# Fitting a minibinder to a Shewanella DUF3081 family protein

How does one small protein cover a greasy surface while satisfying the polar groups around it? Our target, a DUF3081 family protein from Shewanella, poses this problem with a hydrophobic patch between helix and sheet, an exposed strand edge, and a rim of charged residues.

The target sequence is: MKNELNMTSALNAFNQVVKLGTKNDGIYRYQHIEAWHDFDGYTCYLKACGVTLSLLFHGKYHIDYQQPQQLNDFMSLIDKLSVKGQLG

Our starting binder, 72 residues long, is: QHYEGDDDDDDDAEVVLLFVNIMLNLGHDYVEEVIEDNPDDAEAIAAAIAAYEHMVEEALRELRRYLRRKAQ

The predicted pose of the binder on its target:
Amino acid sequence: MKNELNMTSALNAFNQVVKLGTKNDGIYRYQHIEAWHDFDGYTCYLKACGVTLSLLFHGKYHIDYQQPQQLNDFMSLIDKLSVKGQLG
Amino acid sequence: QHYEGDDDDDDDAEVVLLFVNIMLNLGHDYVEEVIEDNPDDAEAIAAAIAAYEHMVEEALRELRRYLRRKAQ
Repeated sequence: MKNELNMTSALNAFNQVVKLGTKNDGIYRYQHIEAWHDFDGYTCYLKACGVTLSLLFHGKYHIDYQQPQQLNDFMSLIDKLSVKGQLG
Repeated sequence: QHYEGDDDDDDDAEVVLLFVNIMLNLGHDYVEEVIEDNPDDAEAIAAAIAAYEHMVEEALRELRRYLRRKAQ
């Protein structure tokens, strides 16, 4: 159960960036986290820590990263942001 | 490096409803922005509404697919 993304946490984190962030040229930015969406492709994107997460319909996702430490940092950030959304 | 996965259980109602809700809210905001930024451009507004309607249809299709799985 190692490296599987929690889709609910990721979607909640996306919502928090959209809600709390500032939108410029279609990109929402909150505390060094970028979020955007592809309306025609039904895809939501999050980028932070050098990691890009794509969230697709049907519960599918992609994660692009260079180093494992970046992914660990990213996952921690997503969890923190997801929890903040539930408290606020 | 590239990592791919999916949520094996398409029957997870929380994930389906949350994703649908996010896309509908983004679509609504998109249409509002097009109207506000291009109030006299009927073609741009019509295209934005059509795109939103198509996305709503996709979202309803996903919900109906989920309900069929629950009913067996």

A short binder strand pairs with the target's backbone at Tyr61 and Ile63. The binder's first helix lies across target Leu11 and Phe14, and its second meets target Phe39, Tyr42 and Phe57. Every structure and outcome here comes from computation, with nothing measured in an assay. We build each variant on the current lead, the best design so far, and compare the two.

## Y3M + L26Y + E58F

Binder Tyr3 rests against target Tyr61 and Ile63, Leu26 against target Phe14 and His37, and Glu58 against target Tyr42 and Phe57. Relative to the current lead, these changes make an equivalent predicted binder, so we set them aside.

Met3 keeps the strand pairing and adds target Asn3 and Glu4, Tyr26 trades target Phe14 for Phe39, and Phe58 keeps the same neighbours. Each change may be harmless, or their effects may cancel.

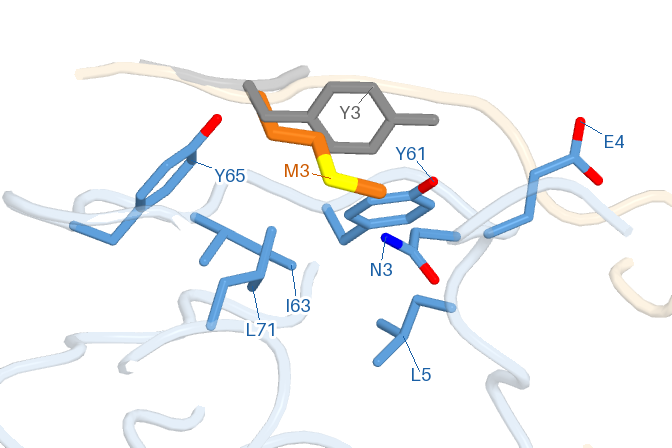
Y3M is shown with the old side chain gray, the new one orange, and target residues, including Tyr61 and Ile63, blue. Each close-up shows one of several predicted models, with close polar atoms joined by dashes; the text follows the consensus of the predictions, so the two can differ.

## V16T

Binder Val16, in the first helix, has no lasting contact with the target. Our calculations indicate that V16T is neutral toward complex formation, and valine stays.

Threonine finds no partner either, so its similarly sized side chain probably makes little difference.

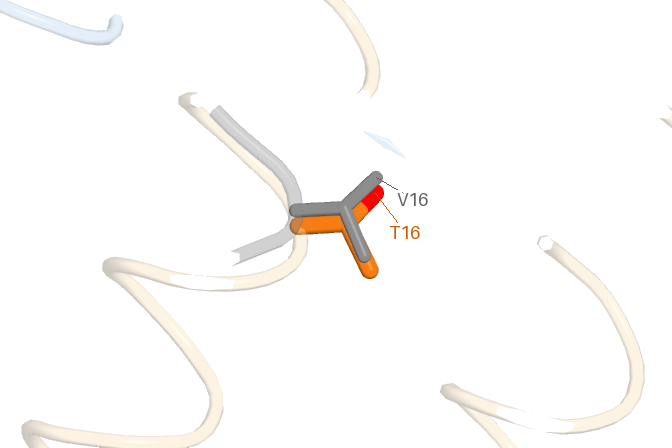
V16T is shown with no target residue near enough to draw.

## I22D

Binder Ile22 nestles among target Leu11, Phe14 and Asn15. If I22D is made, the binder is expected to bind worse, so we keep isoleucine.

The variant cannot be placed reliably on the target. The likely reason is that aspartate offers less nonpolar surface and pays heavily to bury its charge.

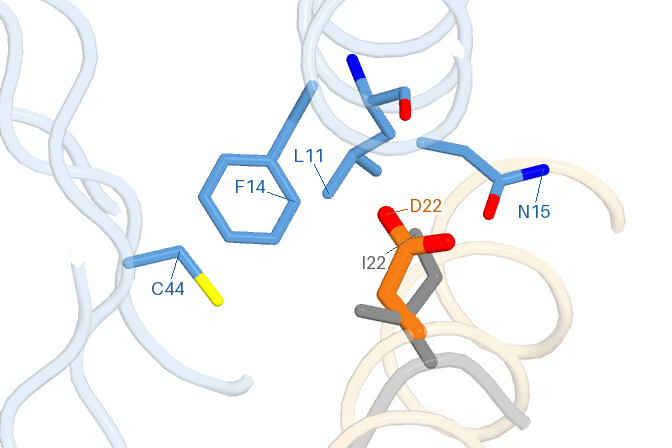
I22D is shown with target Leu11, Phe14, Asn15 and Cys44.

## E4M + D6S + F19Y

Binder Glu4 hydrogen-bonds to target His62, Asp6 touches target Lys60, and Phe19 sits among target Leu11, Leu55, Leu56 and Phe57. Relative to the current lead, this variant is a poorer predicted binder, and we drop it.

Its position on the target is uncertain. A tyrosine hydroxyl may be unwelcome in such oily surroundings, but we cannot separate that from the other changes.

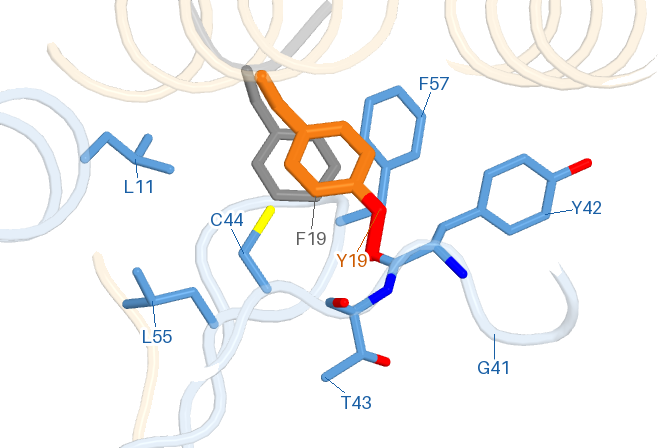
F19Y is shown among target residues including Leu11, Cys44, Leu55 and Phe57.

## Y52D + E62V

In the second helix, binder Tyr52 touches target Phe39, while Glu62 touches target Phe57 and hydrogen-bonds to His58. Our calculations indicate that this pair disfavors complex formation, so the lead stands.

No dependable arrangement emerges. Replacing an aromatic ring with a charge could be costly, as could removing a hydrogen-bond acceptor.

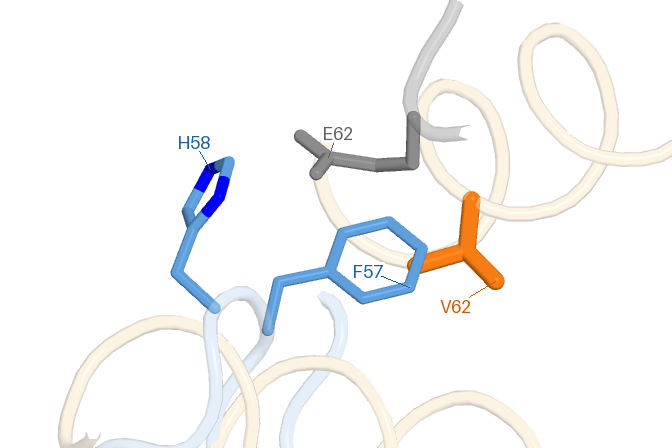
E62V is shown near target Phe57 and His58, with the variant laid onto the earlier design's pose.

## Q1H + R65Y

Binder Gln1 hydrogen-bonds to target Tyr65, while binder Arg65 has no persistent partner. If both changes are made, the binder is expected to bind about equally well, and neither is kept.

His1 preserves the backbone pairing and also reaches target Gln66, while the new tyrosine stays unengaged. Backbone bonding may explain why the terminus accepts another side chain.

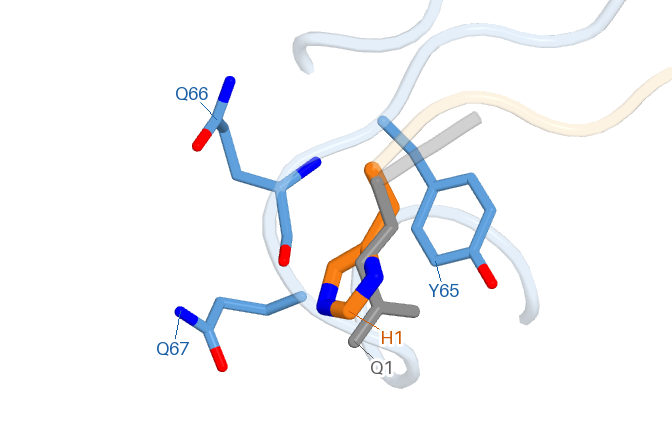
Q1H is shown with target Tyr65, Gln66 and Gln67.

## D10N

Binder Asp10, early in the first helix, makes no regular contact with the target. Relative to the current lead, D10N gives an equivalent predicted binder and is left behind.

Yet Asn10 hydrogen-bonds to the backbone of target Leu5 and Met7 and touches Gly59. Perhaps these bonds merely replace bonds to water.

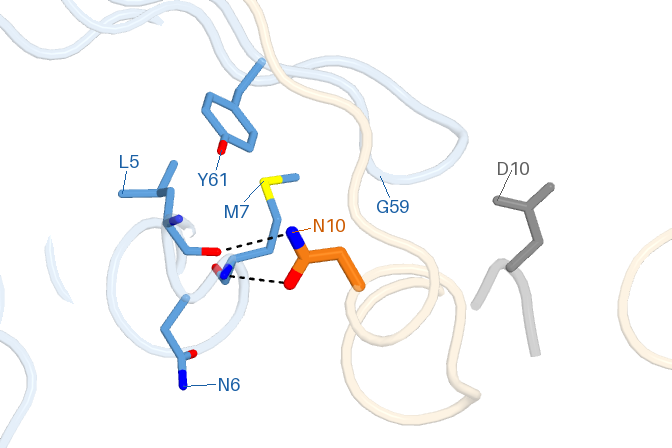
D10N is shown near target Leu5, Met7 and Gly59, with the old binder laid onto the new pose.

## M55Q + E62D

Binder Met55 lies against target Phe39 and Tyr42, and Glu62 meets target Phe57 and His58. Our calculations indicate that these changes are neutral toward complex formation, so the lead is unchanged.

Gln55 exchanges its packing for a backbone-mediated hydrogen bond with target Tyr42. Asp62 keeps target Phe57 but loses the bond to His58. This flank seems to tolerate some rearrangement.

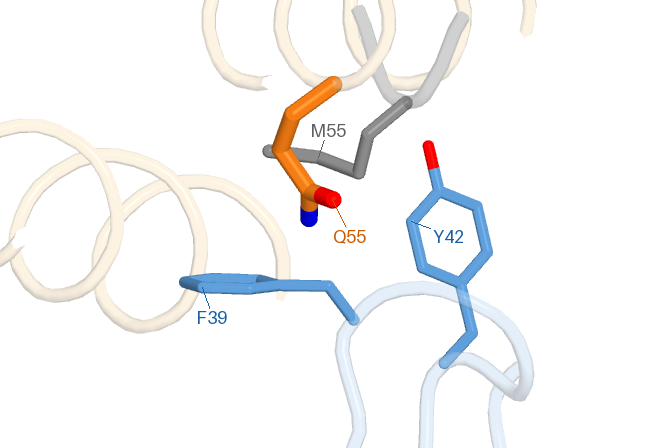
M55Q is shown with target Phe39 and Tyr42.

## V20A

Binder Val20 only grazes target Phe57. If V20A is made, the binder is predicted to bind better, and this variant becomes the current lead.

Ala20 grazes the same ring, so the contacts don't explain the gain. Alanine suits a helix better than branched valine does, and may steady the segment carrying binder Phe19 and Ile22.

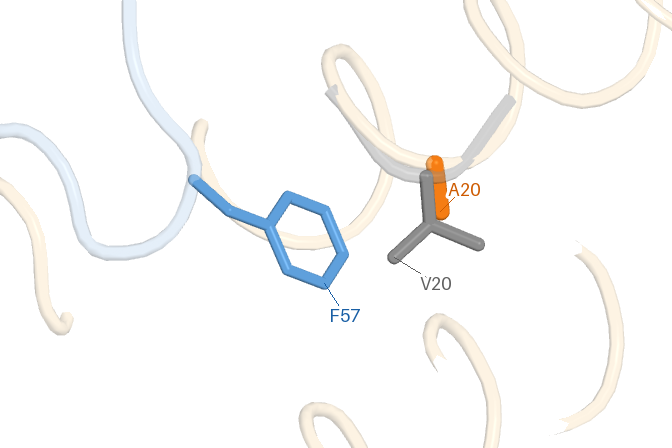
V20A is shown beside target Phe57.

## D6G

In the new lead, binder loop residue Asp6 just brushes target Gly59, Lys60 and Tyr61. Relative to that lead, D6G makes an equivalent predicted binder, and aspartate stays.

Glycine brushes the same residues, while binder Asp7 loses contact with target Met7. The side chain at position 6 apparently contributes little.

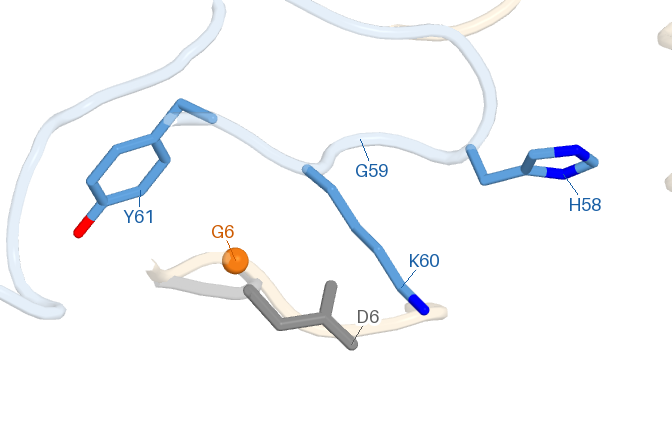
D6G is shown with target His58, Gly59, Lys60 and Tyr61.

## M55K

Binder Met55 still lies against target Phe39 and Tyr42. Our calculations indicate that M55K disfavors complex formation, so we retain methionine.

Lys55 keeps target Phe39 and forms a salt bridge with Asp40, but leaves Tyr42, and binder Asp7 loses its hydrogen bond to target Met7. Since uncharged glutamine is tolerated in M55Q + E62D, the trouble may be a charge in partly buried surroundings, at a cost the salt bridge cannot repay.

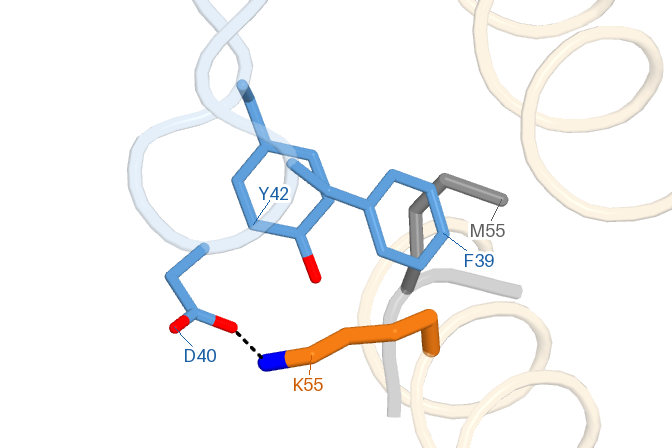
M55K is shown with target Phe39, Asp40 and Tyr42.

## E62D

Binder Glu62 touches target Phe57 and hydrogen-bonds to His58. If E62D is made alone, the binder is expected to bind about equally well, so glutamate remains.

Asp62 still bonds to target His58, as binder Arg65 now does, but binder Phe19 loses target Phe57 and Asp7 loses packing with target Met7. Gains and losses plausibly balance.

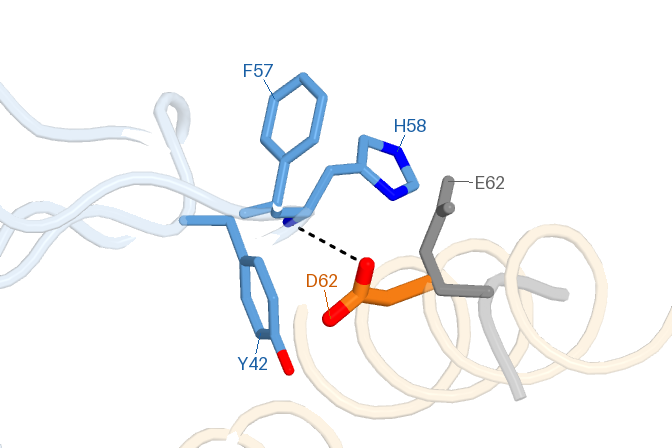
E62D is shown with target Tyr42, Phe57 and His58.

## F19L + M23L

Binder Phe19 occupies the patch formed by target Leu11, Leu55, Leu56 and Phe57, and Met23 touches target Tyr42. Relative to the current lead, the two leucines make a far poorer predicted binder, and we discard them.

The variant has no trustworthy placement. Both changes preserve hydrophobicity, so shape probably matters: leucine lacks phenylalanine's flat face and methionine's reach. Either or both could be responsible.

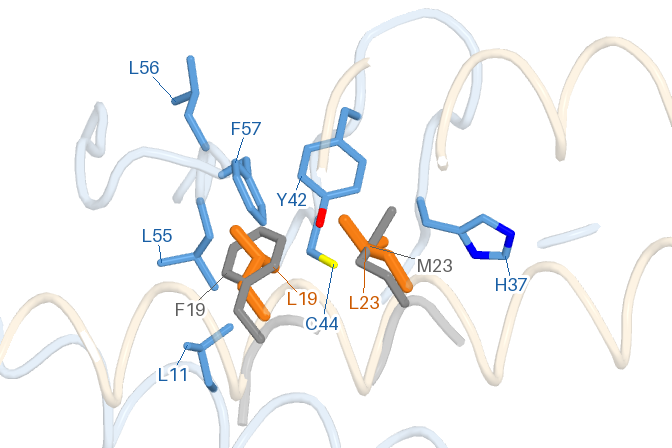
F19L + M23L is shown among target residues including Leu11, Tyr42, Leu55 and Phe57.

## Y3F + G27M + E58R

Binder Tyr3 rests against target Tyr61 and Ile63, Gly27 scarcely reaches target Phe39, and Glu58 has no stable contact in this lead. Our calculations indicate that these changes favor complex formation, and all three join V20A in the current lead.

Phe3 preserves the strand contacts, Met27 settles against target Phe39, and Arg58 against target Tyr42, although binder Asp7 lets go of target Met7. Fuller coverage of the aromatic loop may help, but no single change can take the credit.

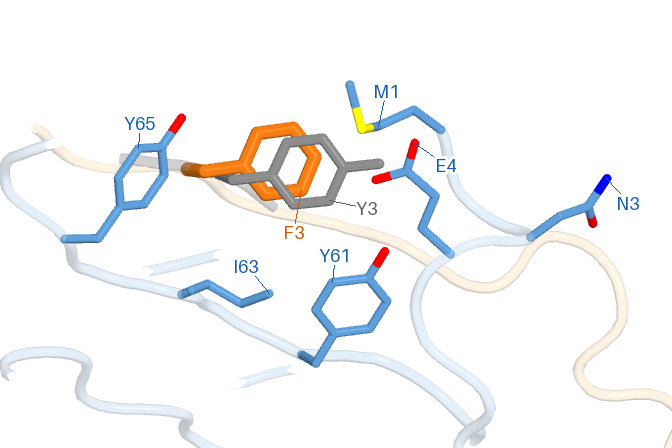
Y3F is shown with target residues including Asn3, Tyr61 and Ile63.

## H2G + Y30E

Binder His2 skims target His62, Ile63 and Asp64, while Tyr30 leans on target Phe39. If this pair is made, the binder is predicted to bind far better, and we carry both changes forward.

Gly2 makes only glancing contact. Glu30 forms a salt bridge with target Lys23 and hydrogen-bonds to Tyr28 and His37. Binder Met23 also shifts from target Phe39 and Tyr42 to Phe14 and His37. A carboxylate meeting complementary partners is an attractive explanation, though Y30E is never tested alone.

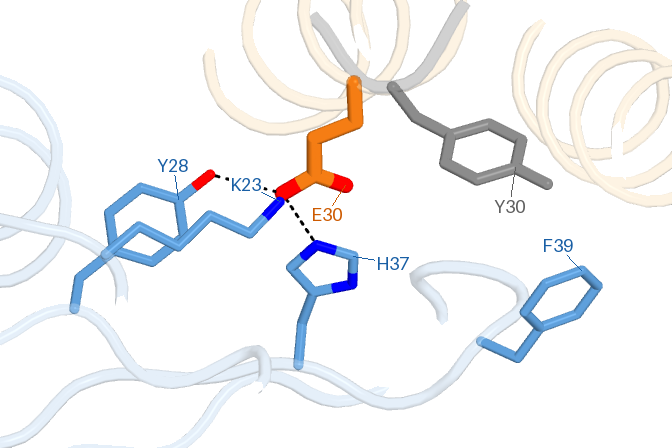
Y30E is shown with target Lys23, Tyr28, His37 and Phe39.

## D6G

Binder Asp6 now rests against target Lys60. Relative to the current lead, D6G again makes an equivalent predicted binder and is not adopted.

Glycine makes only light contact, while binder Asp8 forms a salt bridge with target Lys60. A neighbour in this acidic stretch may be compensating.

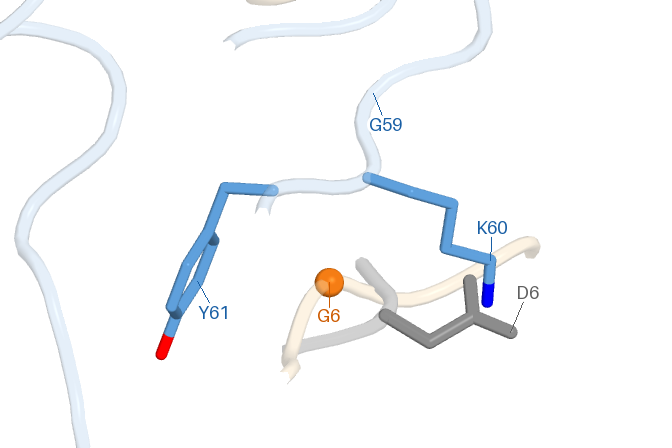
D6G is shown with target Gly59, Lys60 and Tyr61.

## E4Q + V15A + M55K

Binder Glu4 touches target His62, Val15 touches target Met7, and Met55 now meets target Phe57. Our calculations indicate that these changes strongly disfavor complex formation, so the lead stands.

Gln4 and Ala15 keep their partners, but Lys55 moves to target Phe39, and binder Met23 abandons target Phe14 and His37 for that same ring. Lysine is a suspect, given its earlier result alone, though the other changes may add to the loss.

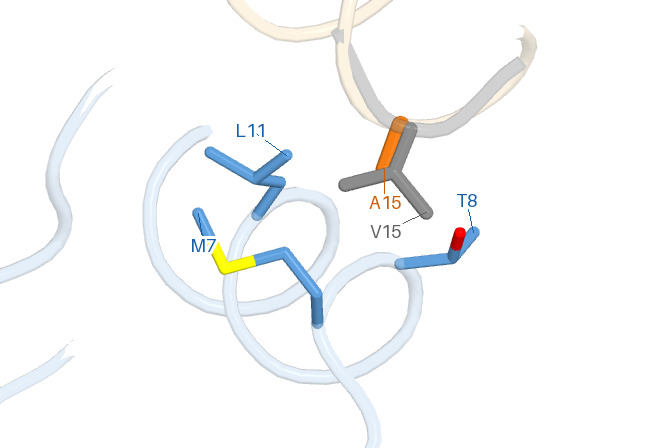
V15A is shown with target Met7, Thr8 and Leu11.

## Q1M + L26F + E30I

Binder Gln1 lightly touches target Ile63 and Tyr65. Leu26 fits among target Phe14, Val18, Tyr28 and His37, and Glu30 bonds to target Lys23, Tyr28 and His37. If these changes are made, the binder is expected to bind far worse, and we reject them.

The complex cannot be modelled with confidence. Isoleucine cannot supply glutamate's polar bonds, and phenylalanine may crowd the space that leucine fills, but their separate effects are unknown.

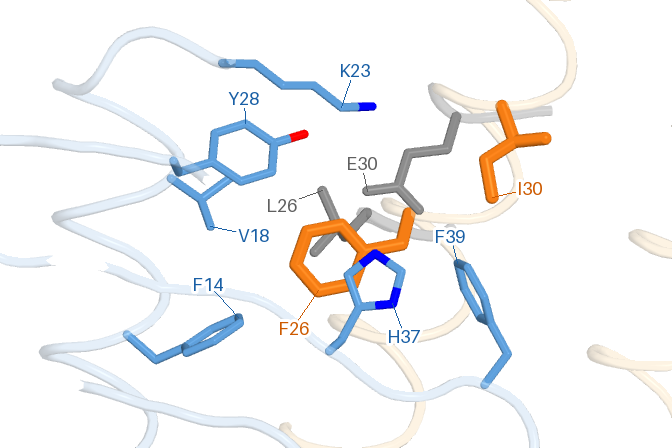
L26F + E30I is shown among target residues including Phe14, Val18, Lys23, Tyr28 and His37.

## H2G + Y3F + V20A + G27M + Y30E + E58R

The best design overall carries these six changes. Its interface is confidently modelled, and it is predicted to bind far better than the starting binder.

Its sequence is: QGFEGDDDDDDDAEVVLLFANIMLNLMHDEVEEVIEDNPDDAEAIAAAIAAYEHMVERALRELRRYLRRKAQ

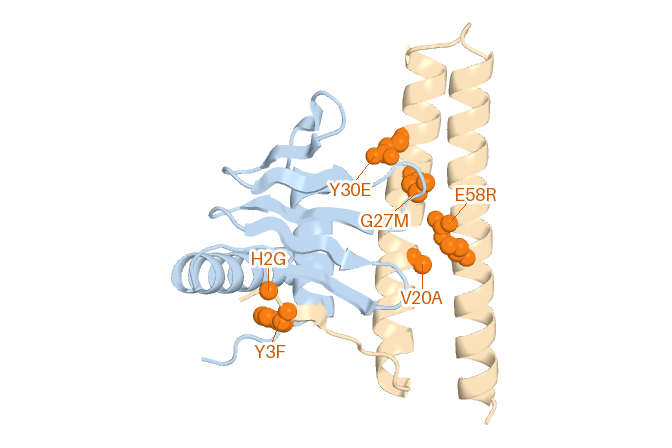
The whole final complex is shown with the target pale blue, the binder pale orange, and side chains that differ from the start as orange spheres.

So what does this target want? The predictions favor a closely fitted hydrophobic face on the binder's first helix. Phe19 sits among target Leu11, Leu55 and Phe57, while Ile22, Met23 and Leu26 gather around target Phe14. Alongside them, alanine is preferred to valine at binder position 20.

At the rim, they favor a design with binder Glu30 facing target Lys23, Tyr28 and His37, and Glu33 sharing that lysine. Binder Met27 and Arg58 cover the target loop from Asp40 to Tyr42, although they, like Glu30, are supported only as parts of combined changes. On the strand, binder Gly5 pairs with target Tyr61, and a large, mostly nonpolar residue at position 3 covers target Tyr61 and Ile63.

The predictions argue against aspartate at binder position 22, lysine at 55, swapping both Phe19 and Met23 for leucine, and combinations that disturb Leu26 and Glu30, or Tyr52 and Glu62. Extra hydrogen bonds or salt bridges do not guarantee a computed gain. What the predictions favor is preserving the shape of the hydrophobic centre and placing charges at the rim, where the target supplies complementary partners.